Client: Which surface of L-rhamnose mutarotase, the enzyme that interconverts the two ring forms of L-rhamnose, does this nanobody cover? These are the starting sequences, each numbered sequentially along its chain.
Target: MTHRHCFALDLIDQSQAVEAYEAWHRPGKTPAEVITFFRNQGVEDLQIFRAGNRLFMILDLCDEVSAEDFANAGNGAGVMKAWEDKMSAYQQPIVFGSVASQTPSQSWVVMSELFNFKGHL
Starting nanobody: EVQLVESGGGLVQPGGSLRLSCVGSGRISYEYELGWYRQAPGQEPEFLARIGFLGGTYYADSVKGRFTISRDLAKSTVYLQMDYLKPEDTAVYYCNAVNRQELEEAWGQGTQVTVSS

Structure prediction before any mutation:
Amino acid sequence: MTHRHCFALDLIDQSQAVEAYEAWHRPGKTPAEVITFFRNQGVEDLQIFRAGNRLFMILDLCDEVSAEDFANAGNGAGVMKAWEDKMSAYQQPIVFGSVASQTPSQSWVVMSELFNFKGHL
Amino acid sequence: EVQLVESGGGLVQPGGSLRLSCVGSGRISYEYELGWYRQAPGQEPEFLARIGFLGGTYYADSVKGRFTISRDLAKSTVYLQMDYLKPEDTAVYYCNAVNRQELEEAWGQGTQVTVSS
Repeated sequence: MTHRHCFALDLIDQSQAVEAYEAWHRPGKTPAEVITFFRNQGVEDLQIFRAGNRLFMILDLCDEVSAEDFANAGNGAGVMKAWEDKMSAYQQPIVFGSVASQTPSQSWVVMSELFNFKGHL
Repeated sequence: EVQLVESGGGLVQPGGSLRLSCVGSGRISYEYELGWYRQAPGQEPEFLARIGFLGGTYYADSVKGRFTISRDLAKSTVYLQMDYLKPEDTAVYYCNAVNRQELEEAWGQGTQVTVSS
């Protein structure tokens, strides 16, 4: 069994940033140590989709790994910190609500599940 | 609701280091973005650092290379390691937790950092 988690983020809305971000995610271009880290932390699948400058990530974790366990393993250090820092150069915050009530964010935002078909069976 | 408490502030000489801690009284889930701000008297609050779900970090230019944010979600704690401190770093330091989906934001009451020769 897997547990699915979904996230949203924006890229800087410039063709150079979009192209560079995509280039880093092509097969063979993402550092092998990042891929190994994901496997070791119970990632069963990780997909990133783009529409314009909007990104959508699906993260499937095995049953033994909670989202908190995975997040804590990434804890701003090591190979994940280096990768996230590099990627942050192409990303920009998603803005919610009033600007006065928001803080800057250039990290993935957890999405709430609004509808689950299986919950209606 | 999350309640945040900062600690670790104090008096330090220029060039010194401090490590601030911020502990949540409730559970800080991975859904929260965690950050640090500071405010000197008579100035607007200044963003310093933030750490997100995958451990990605973002820093203000004024502190990049000197300050390091980290966290331990099992302890509901976020940290700010401050190195090479300068007199202009003197301020009250606040931690902040934001859940953007629920539009929830929490602030600590602050911890004083004073850098003086």

Consultant: It covers a greasy patch beside a polar loop. The patch combines target F7 and M57 on strands with target A67, F70, A71, G74 and M80 on helices, and acidic E68 and E84 lie at its edges. The loop runs from about target S98 to S112, rich in serine and threonine but also holding W108, V109 and V110. CDR1 and CDR2 of the binder meet the patch, and CDR3 lies along the loop. Every structure and every ranking here is computed, not measured, so whether any of these designs really binds is unknown.

Client: The first mutant carries R50E and G55F in CDR2 and V98I in CDR3. What do the old residues do?

Consultant: R50 hydrogen-bonds to the backbone of target P104 and packs on S105. G55 only grazes target G74, G76 and E84, while V98 packs on T103. With the substitutions, the modelled interface improves, and all three join the template. E50 now hydrogen-bonds to target S107 and to the backbone of Q106 and S107. F55 packs on target F37, F70, A71, G74 and M80, and I98 stays on T103. A likely reason is that a large aromatic ring suits the greasy patch that glycine left open, though the three changes came together.

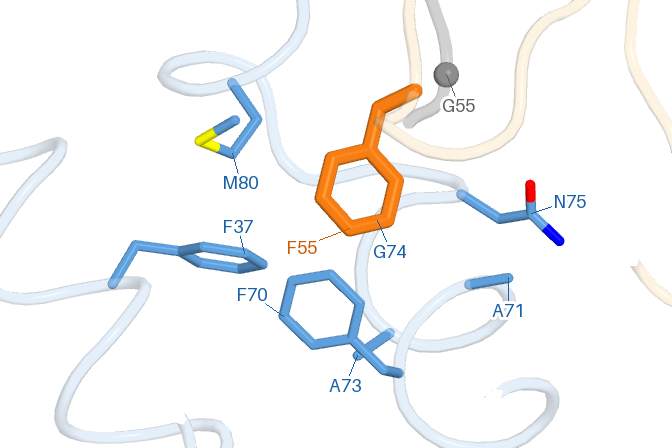
G55F on the binder, with the old side chain in gray, the new one in orange and target residues F37, F70, A71, A73, G74, N75 and M80 in blue. Throughout, dashed lines are the polar contacts of just the one model drawn; the text follows the consensus of the predictions, so the two can differ.

Client: Next, I28Y and E33Y in CDR1, with E105D in CDR3?

Consultant: I28 lies loosely near target E68, E33 hydrogen-bonds to S105, and E105 hydrogen-bonds to S101 and T103. This mutant comes out behind in the prediction, so the template stands. Y33 actually gains partners, packing on target S105, S107 and V109 and bonding to the backbone of S107, W108 and V109. Y28 touches nothing steadily, and D105 merely skims Q102. The lost bonds at 105 may outweigh the gains at 33.

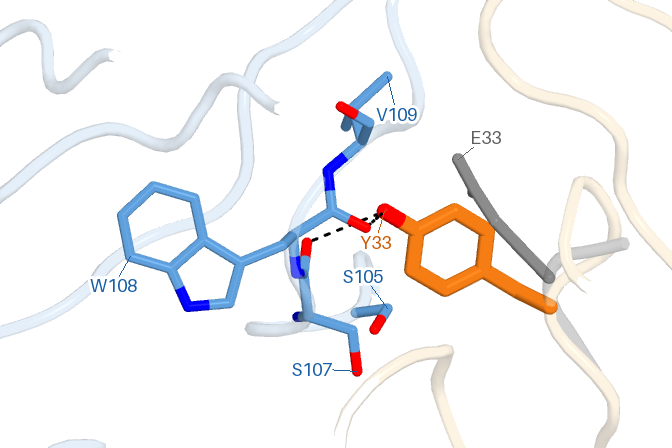
E33Y on the binder, beside target S105, S107, W108 and V109.

Client: And S29Q and Y30D in CDR1, together with Y59V in CDR2?

Consultant: S29 sits lightly by target E68, and Y59 has no steady target contact. Y30 does more: it hydrogen-bonds to target H5 and packs on A67, E68 and V110. The combination is predicted to be deleterious and is dropped. Q29 and V59 change little locally, but the pose shifts and D30 ends up close to target E68. Two negative charges side by side probably repel.

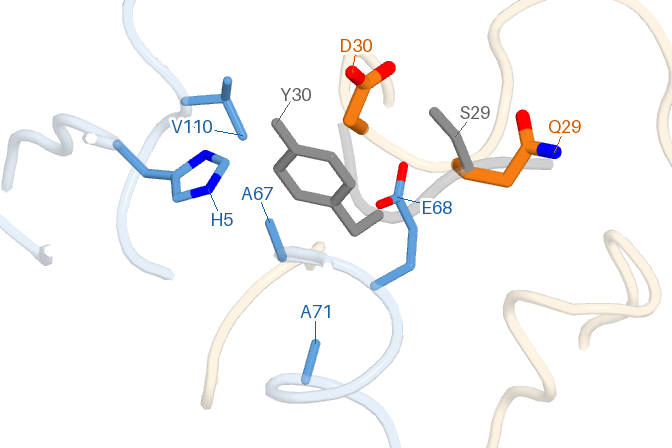
Y30D and S29Q on the binder, with target H5, A67, E68, A71 and V110.

Client: What about E50L in CDR2 with R100V and Q101V in CDR3?

Consultant: E50 has its bonds to target Q106 and S107. R100 packs on target F96 and bonds to the backbone of S101 and T103, while Q101 bonds to S112 and the backbone of M111. The mutant is predicted to diminish binding, and the template is kept. L50 packs on target S105, V100 on V109, and V101 only brushes V110 and S112. These greasy side chains cannot hydrogen-bond, which probably hurts along a polar loop.

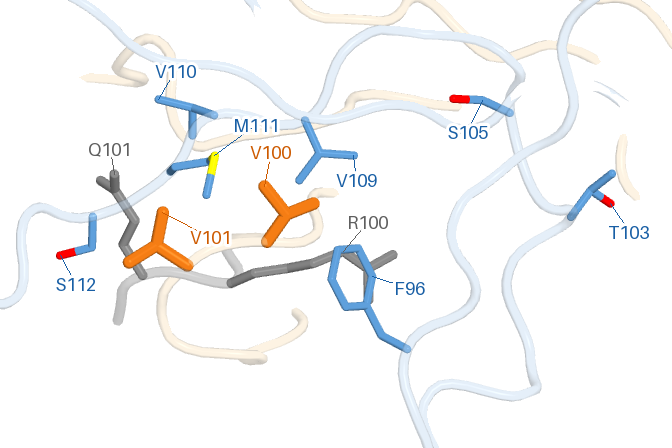
R100V and Q101V on the binder, near target F96, T103, S105, V109, V110, M111 and S112.

Client: Suppose E33D is combined with E50R and R100Q?

Consultant: In the template, E33 bonds to target S105, E50 to Q106 and S107, and R100 to the backbone of S101 and T103 while packing on F96. The modelled interface deteriorates, so none of the three is kept. D33 holds its bond to target S105. R50, however, only packs on T103, and Q100 keeps F96 but loses its backbone bonds. Those lost hydrogen bonds are the likelier cost.

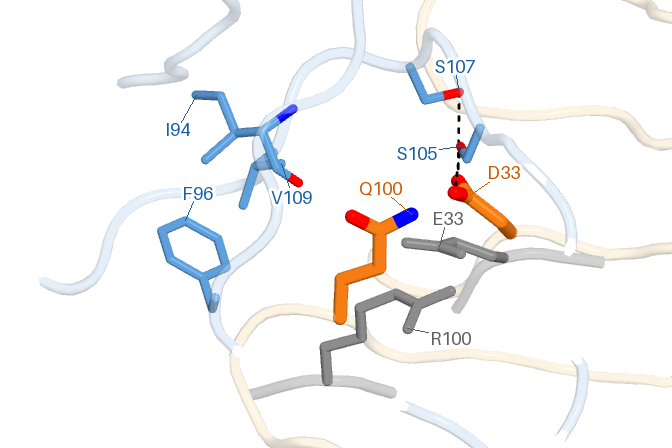
R100Q and E33D, with the old binder laid onto the new pose, around target I94, F96, S105, S107 and V109.

Client: Then Y58E in CDR2, with I98S and R100S in CDR3?

Consultant: Y58 packs on target S88, Q106 and S107, I98 packs on T103, and R100 has the role just described. The prediction puts this mutant behind the template, which is unchanged. The pose shifts, E58 packs on target P104, S98 reaches nothing, and S100 barely meets F96. Serine is probably too small to replace either CDR3 side chain.

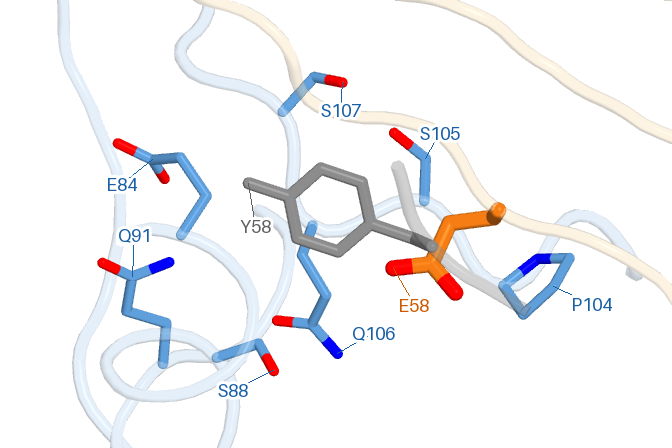
Y58E on the binder, with target E84, S88, Q91, P104, S105, Q106 and S107.

Client: How does F55Y fare alongside Y58L and L103M?

Consultant: F55 fills the greasy patch, Y58 packs on target S88, Q106 and S107, and L103 lightly touches V99 and A100. Together the substitutions are predicted to be deleterious, and the template carries on as before. Y55 keeps most of the packing and adds a bond to the backbone of target F70. L58 only skims P104 and Q106, and M103 has no steady contact. The smaller, non-aromatic L58 may be part of the cost.

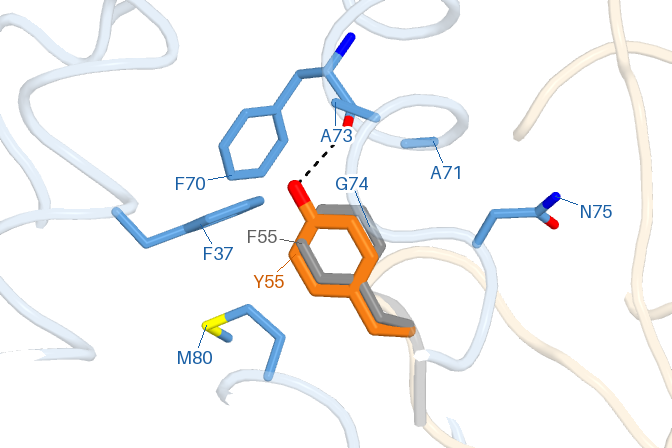
F55Y on the binder, among target F37, F70, A71, A73, G74, N75 and M80.

Client: Now Y30N in CDR1, with R100Y and E105P in CDR3?

Consultant: Y30 bonds to target H5 and packs on A67, E68 and V110. R100 works along F96, S101 and T103, and E105 bonds to S101 and T103. This mutant falls far behind in the prediction and is discarded. The model settles on no reliable pose, so new contacts cannot be read. One plausible factor is that proline's side chain cannot replace E105's hydrogen bonds.

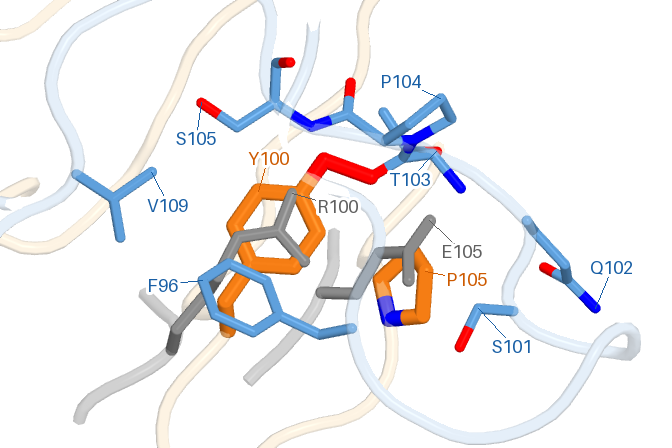
R100Y and E105P on the binder, near target F96, S101, Q102, T103, P104, S105 and V109.

Client: And G52F and G56D in CDR2, with R100K in CDR3?

Consultant: G52 grazes target S107, G56 grazes E84, and R100 packs on F96 while bonding to the backbone of S101 and T103. The mutant comes out behind, leaving the template as it was. F52 packs on target S105 and S107, and K100 keeps F96 but not the backbone bonds. D56 bonds to S107, yet it also sits against negatively charged E84, a likely source of repulsion.

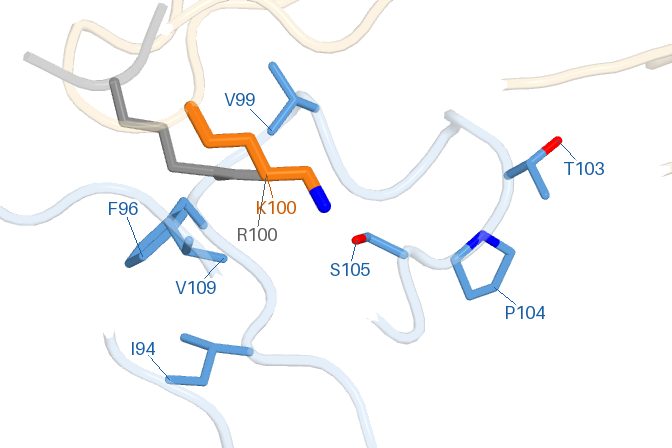
R100K on the binder, with target I94, F96, V99, T103, P104, S105 and V109.

Client: What of three CDR2 substitutions, E50F, F55Y and T57R?

Consultant: E50 bonds to target Q106 and S107, F55 packs in the greasy patch, and T57 just reaches D85. The set is predicted to diminish binding, so it is not carried forward. F50 packs on target Q106 and S107 without hydrogen bonds, Y55 loses A71, and R57 gains a bond to N75. Losing the acid's bonds at 50 probably matters more than that gain.

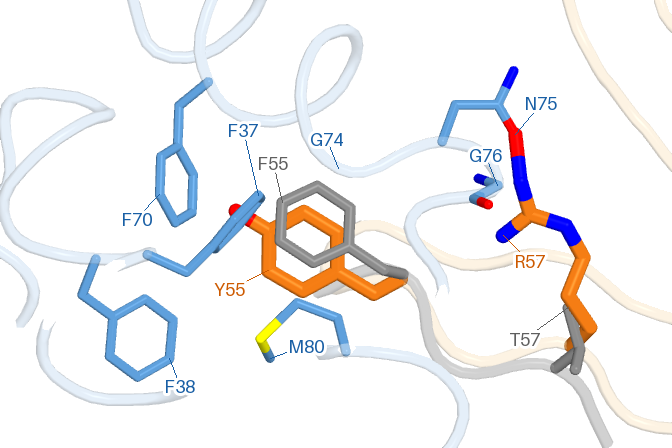
F55Y and T57R on the binder, with target F37, F38, F70, G74, N75, G76 and M80.

Client: Two more in CDR2: L54E and Y58R?

Consultant: L54 packs on target M57, F70 and W108, and Y58 on S88, Q106 and S107. The modelled interface deteriorates badly, and the template holds. No dependable pose emerges, so there are no new contacts to interpret. A charged side chain facing the greasy surroundings of L54 is a likely problem.

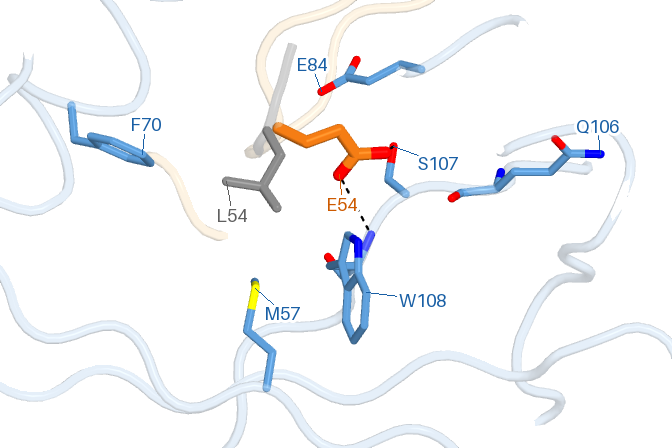
L54E on the binder, near target M57, F70, E84, Q106, S107 and W108.

Client: Consider E31A in CDR1, F53V in CDR2 and R100K in CDR3.

Consultant: E31 barely meets target V110. F53 packs on target F7, L59, A67, F70 and A71, and R100 has its F96 packing and backbone bonds. This mutant is predicted to be beneficial, and all three substitutions enter the template. A31 packs on target V110, K100 on F96 and V109, and V53's own backbone bonds to S107. Y30 now also packs on F7 and A71. Small, nonpolar A31 plausibly suits V110 better than an acid, but the contacts do not fully explain the gain.

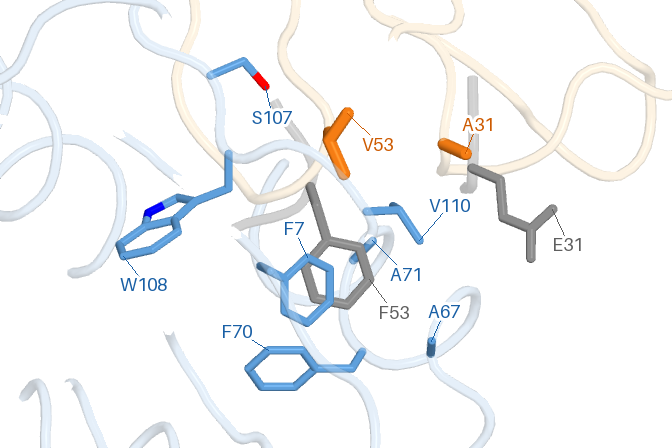
F53V and E31A on the binder, with target F7, A67, F70, A71, S107, W108 and V110.

Client: From that template, A31L and L34M in CDR1, with K100L in CDR3?

Consultant: A31 packs on target V110, L34 touches no target residue, and K100 packs on F96 and V109. The mutant lands far behind in the prediction and is rejected. L31, M34 and L100 keep essentially the same partners, while Y30 loses F7 and A71. Those contacts hardly explain so large a drop.

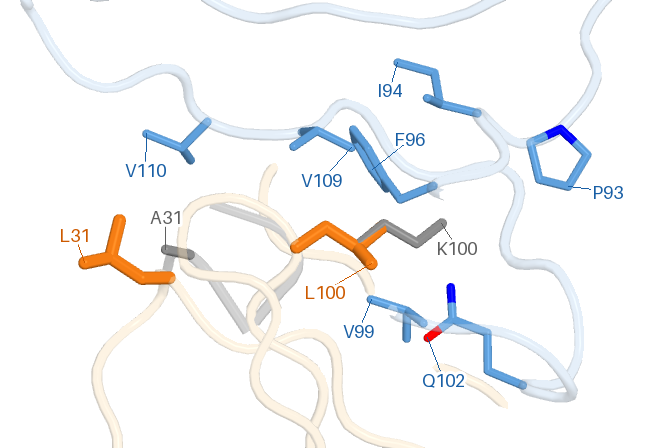
K100L and A31L on the binder, around target P93, I94, F96, V99, Q102, V109 and V110.

Client: What if V53F and F55G are paired with L103G?

Consultant: V53 bonds through its backbone to target S107, F55 packs on F37, F70, G74, M80 and E84, and L103 packs on F96 and V99. The combination is predicted to be deleterious, and the template remains. F53 recovers the greasy contacts seen earlier, but G55 barely touches G76 and K81, G103 touches nothing steadily, and the pose shifts. Two glycines probably leave too little side chain to fill the space.

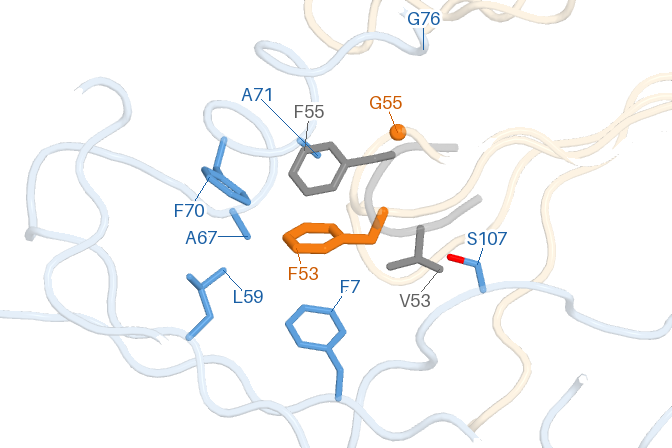
V53F and F55G on the binder, with target F7, L59, A67, F70, A71, G76 and S107.

Client: And E50D with E105D, each acid shortened?

Consultant: E50 now bonds to target T103 and S105, and E105 packs on V99. The substitutions are predicted to boost binding, so both join the template. D50 keeps both bonds, while D105 adds bonds to target S101 and its backbone. N96 also bonds to S101. The shorter acid at 105 seems to suit polar S101 in this context.

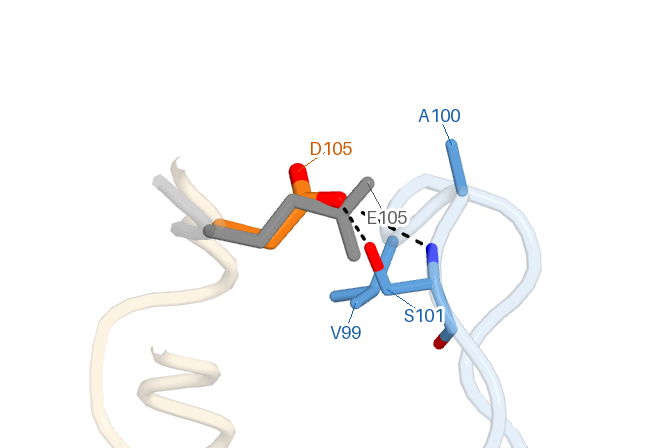
E105D on the binder, beside target V99, A100 and S101.

Client: Next come G52Q and V53R in CDR2.

Consultant: G52 skims target S107, and V53 packs on W108 with its backbone bonded to S107. The mutant is predicted to weaken binding greatly, and the template is retained. R53 gains bonds to target S107 and the backbone of W108, and Q52 packs on S105 and S107. Elsewhere, N96 and I98 lose S101. Local gains may have come at CDR3's expense.

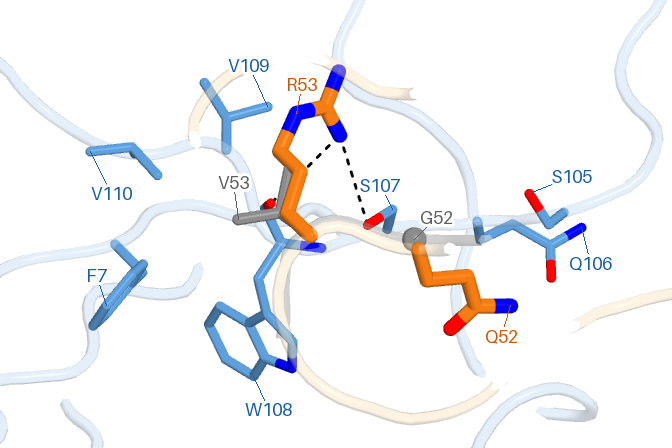
V53R and G52Q on the binder, near target F7, S105, Q106, S107, W108, V109 and V110.

Client: How about L54A and Y58W in CDR2, with I98K in CDR3?

Consultant: L54 packs on target F7, M57 and W108, Y58 on P104, and I98 on S101. Here the modelled interface deteriorates sharply, and nothing is carried forward. A54 retains only target F7. W58 packs on S88, Q106 and S107 and bonds to the backbone of Q106, while K98 moves to T103 and P104. Alanine is probably too small for L54's place.

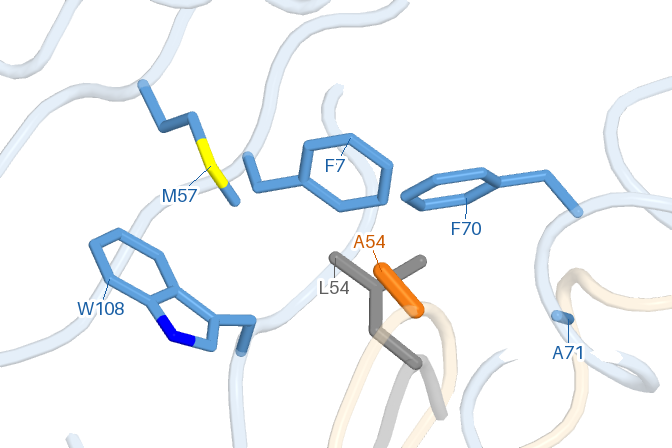
L54A on the binder, with target F7, M57, F70, A71 and W108.

Client: And V53F, K100Y and D105E together?

Consultant: V53 packs on target W108, K100 packs on F96 and V109 and bonds to the backbone of I94, and D105 bonds to S101. The prediction places this mutant far behind, so the template is unchanged. F53 regains target F7, A67, F70 and A71, and E105 still bonds to S101. Y100 keeps its packing but loses the bond at I94, a possible contributor.

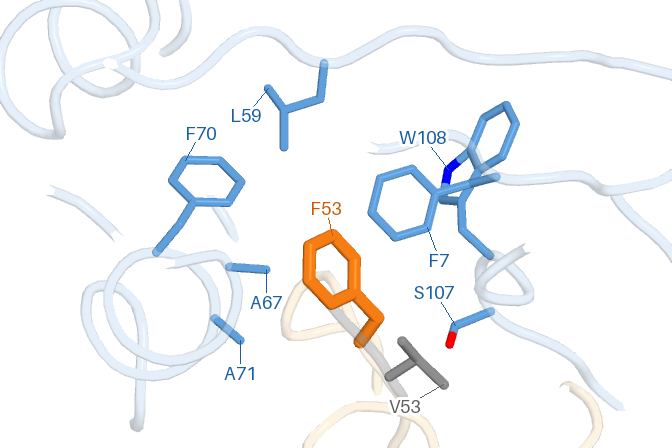
V53F on the binder, around target F7, L59, A67, F70, A71, S107 and W108.

Client: Where does that leave the template?

Consultant: It is the overall best, predicted to be far ahead of the start, and differs from it by E31A, R50D, F53V, G55F, V98I, R100K and E105D.
Final nanobody: EVQLVESGGGLVQPGGSLRLSCVGSGRISYAYELGWYRQAPGQEPEFLADIGVLFGTYYADSVKGRFTISRDLAKSTVYLQMDYLKPEDTAVYYCNAINKQELEDAWGQGTQVTVSS

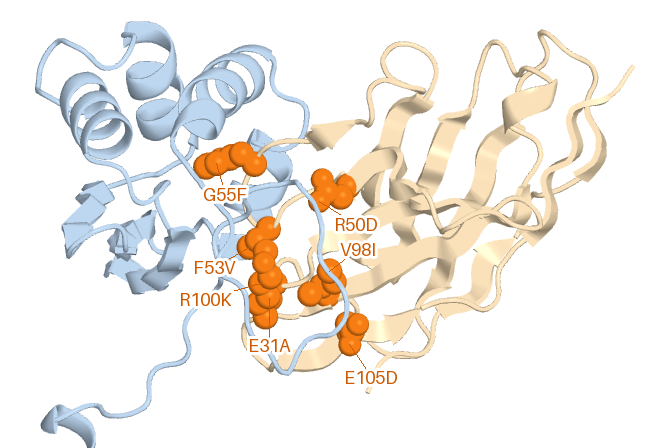
The whole final complex, with the target in pale blue, the binder in pale orange and the side chains that differ from the start as orange spheres.

Client: So what does this target want from a binder?

Consultant: No substitution was tested alone, so these are leanings. In CDR2, the predictions favor a large aromatic at 55 against target F70, G74 and M80, and leucine at 54 against F7, M57 and W108; glycine at 55, and alanine or glutamate at 54, fell behind. Position 53 favors valine over phenylalanine in the later template, even though phenylalanine touches more. Position 50 favors an acid that bonds to target T103 and S105, over arginine, leucine or phenylalanine. Tyrosine at 58 outranked every replacement tried.

In CDR1, Y30 suits the mixed surface around target F7, A67 and V110, and R27 pairs its positive charge with E68. In CDR3, the final template has isoleucine at 98, lysine at 100 against target F96 and V109, and aspartate at 105 for S101. The last two depend on context, since each also appeared in a mutant that lost.

Avoid adding acids beside target E68 or E84, charge in the greasy patch, and greasy replacements where the polar loop offers hydrogen bonds. Above all, don't judge a substitution by its new contacts alone: several mutants gained them and still ranked worse.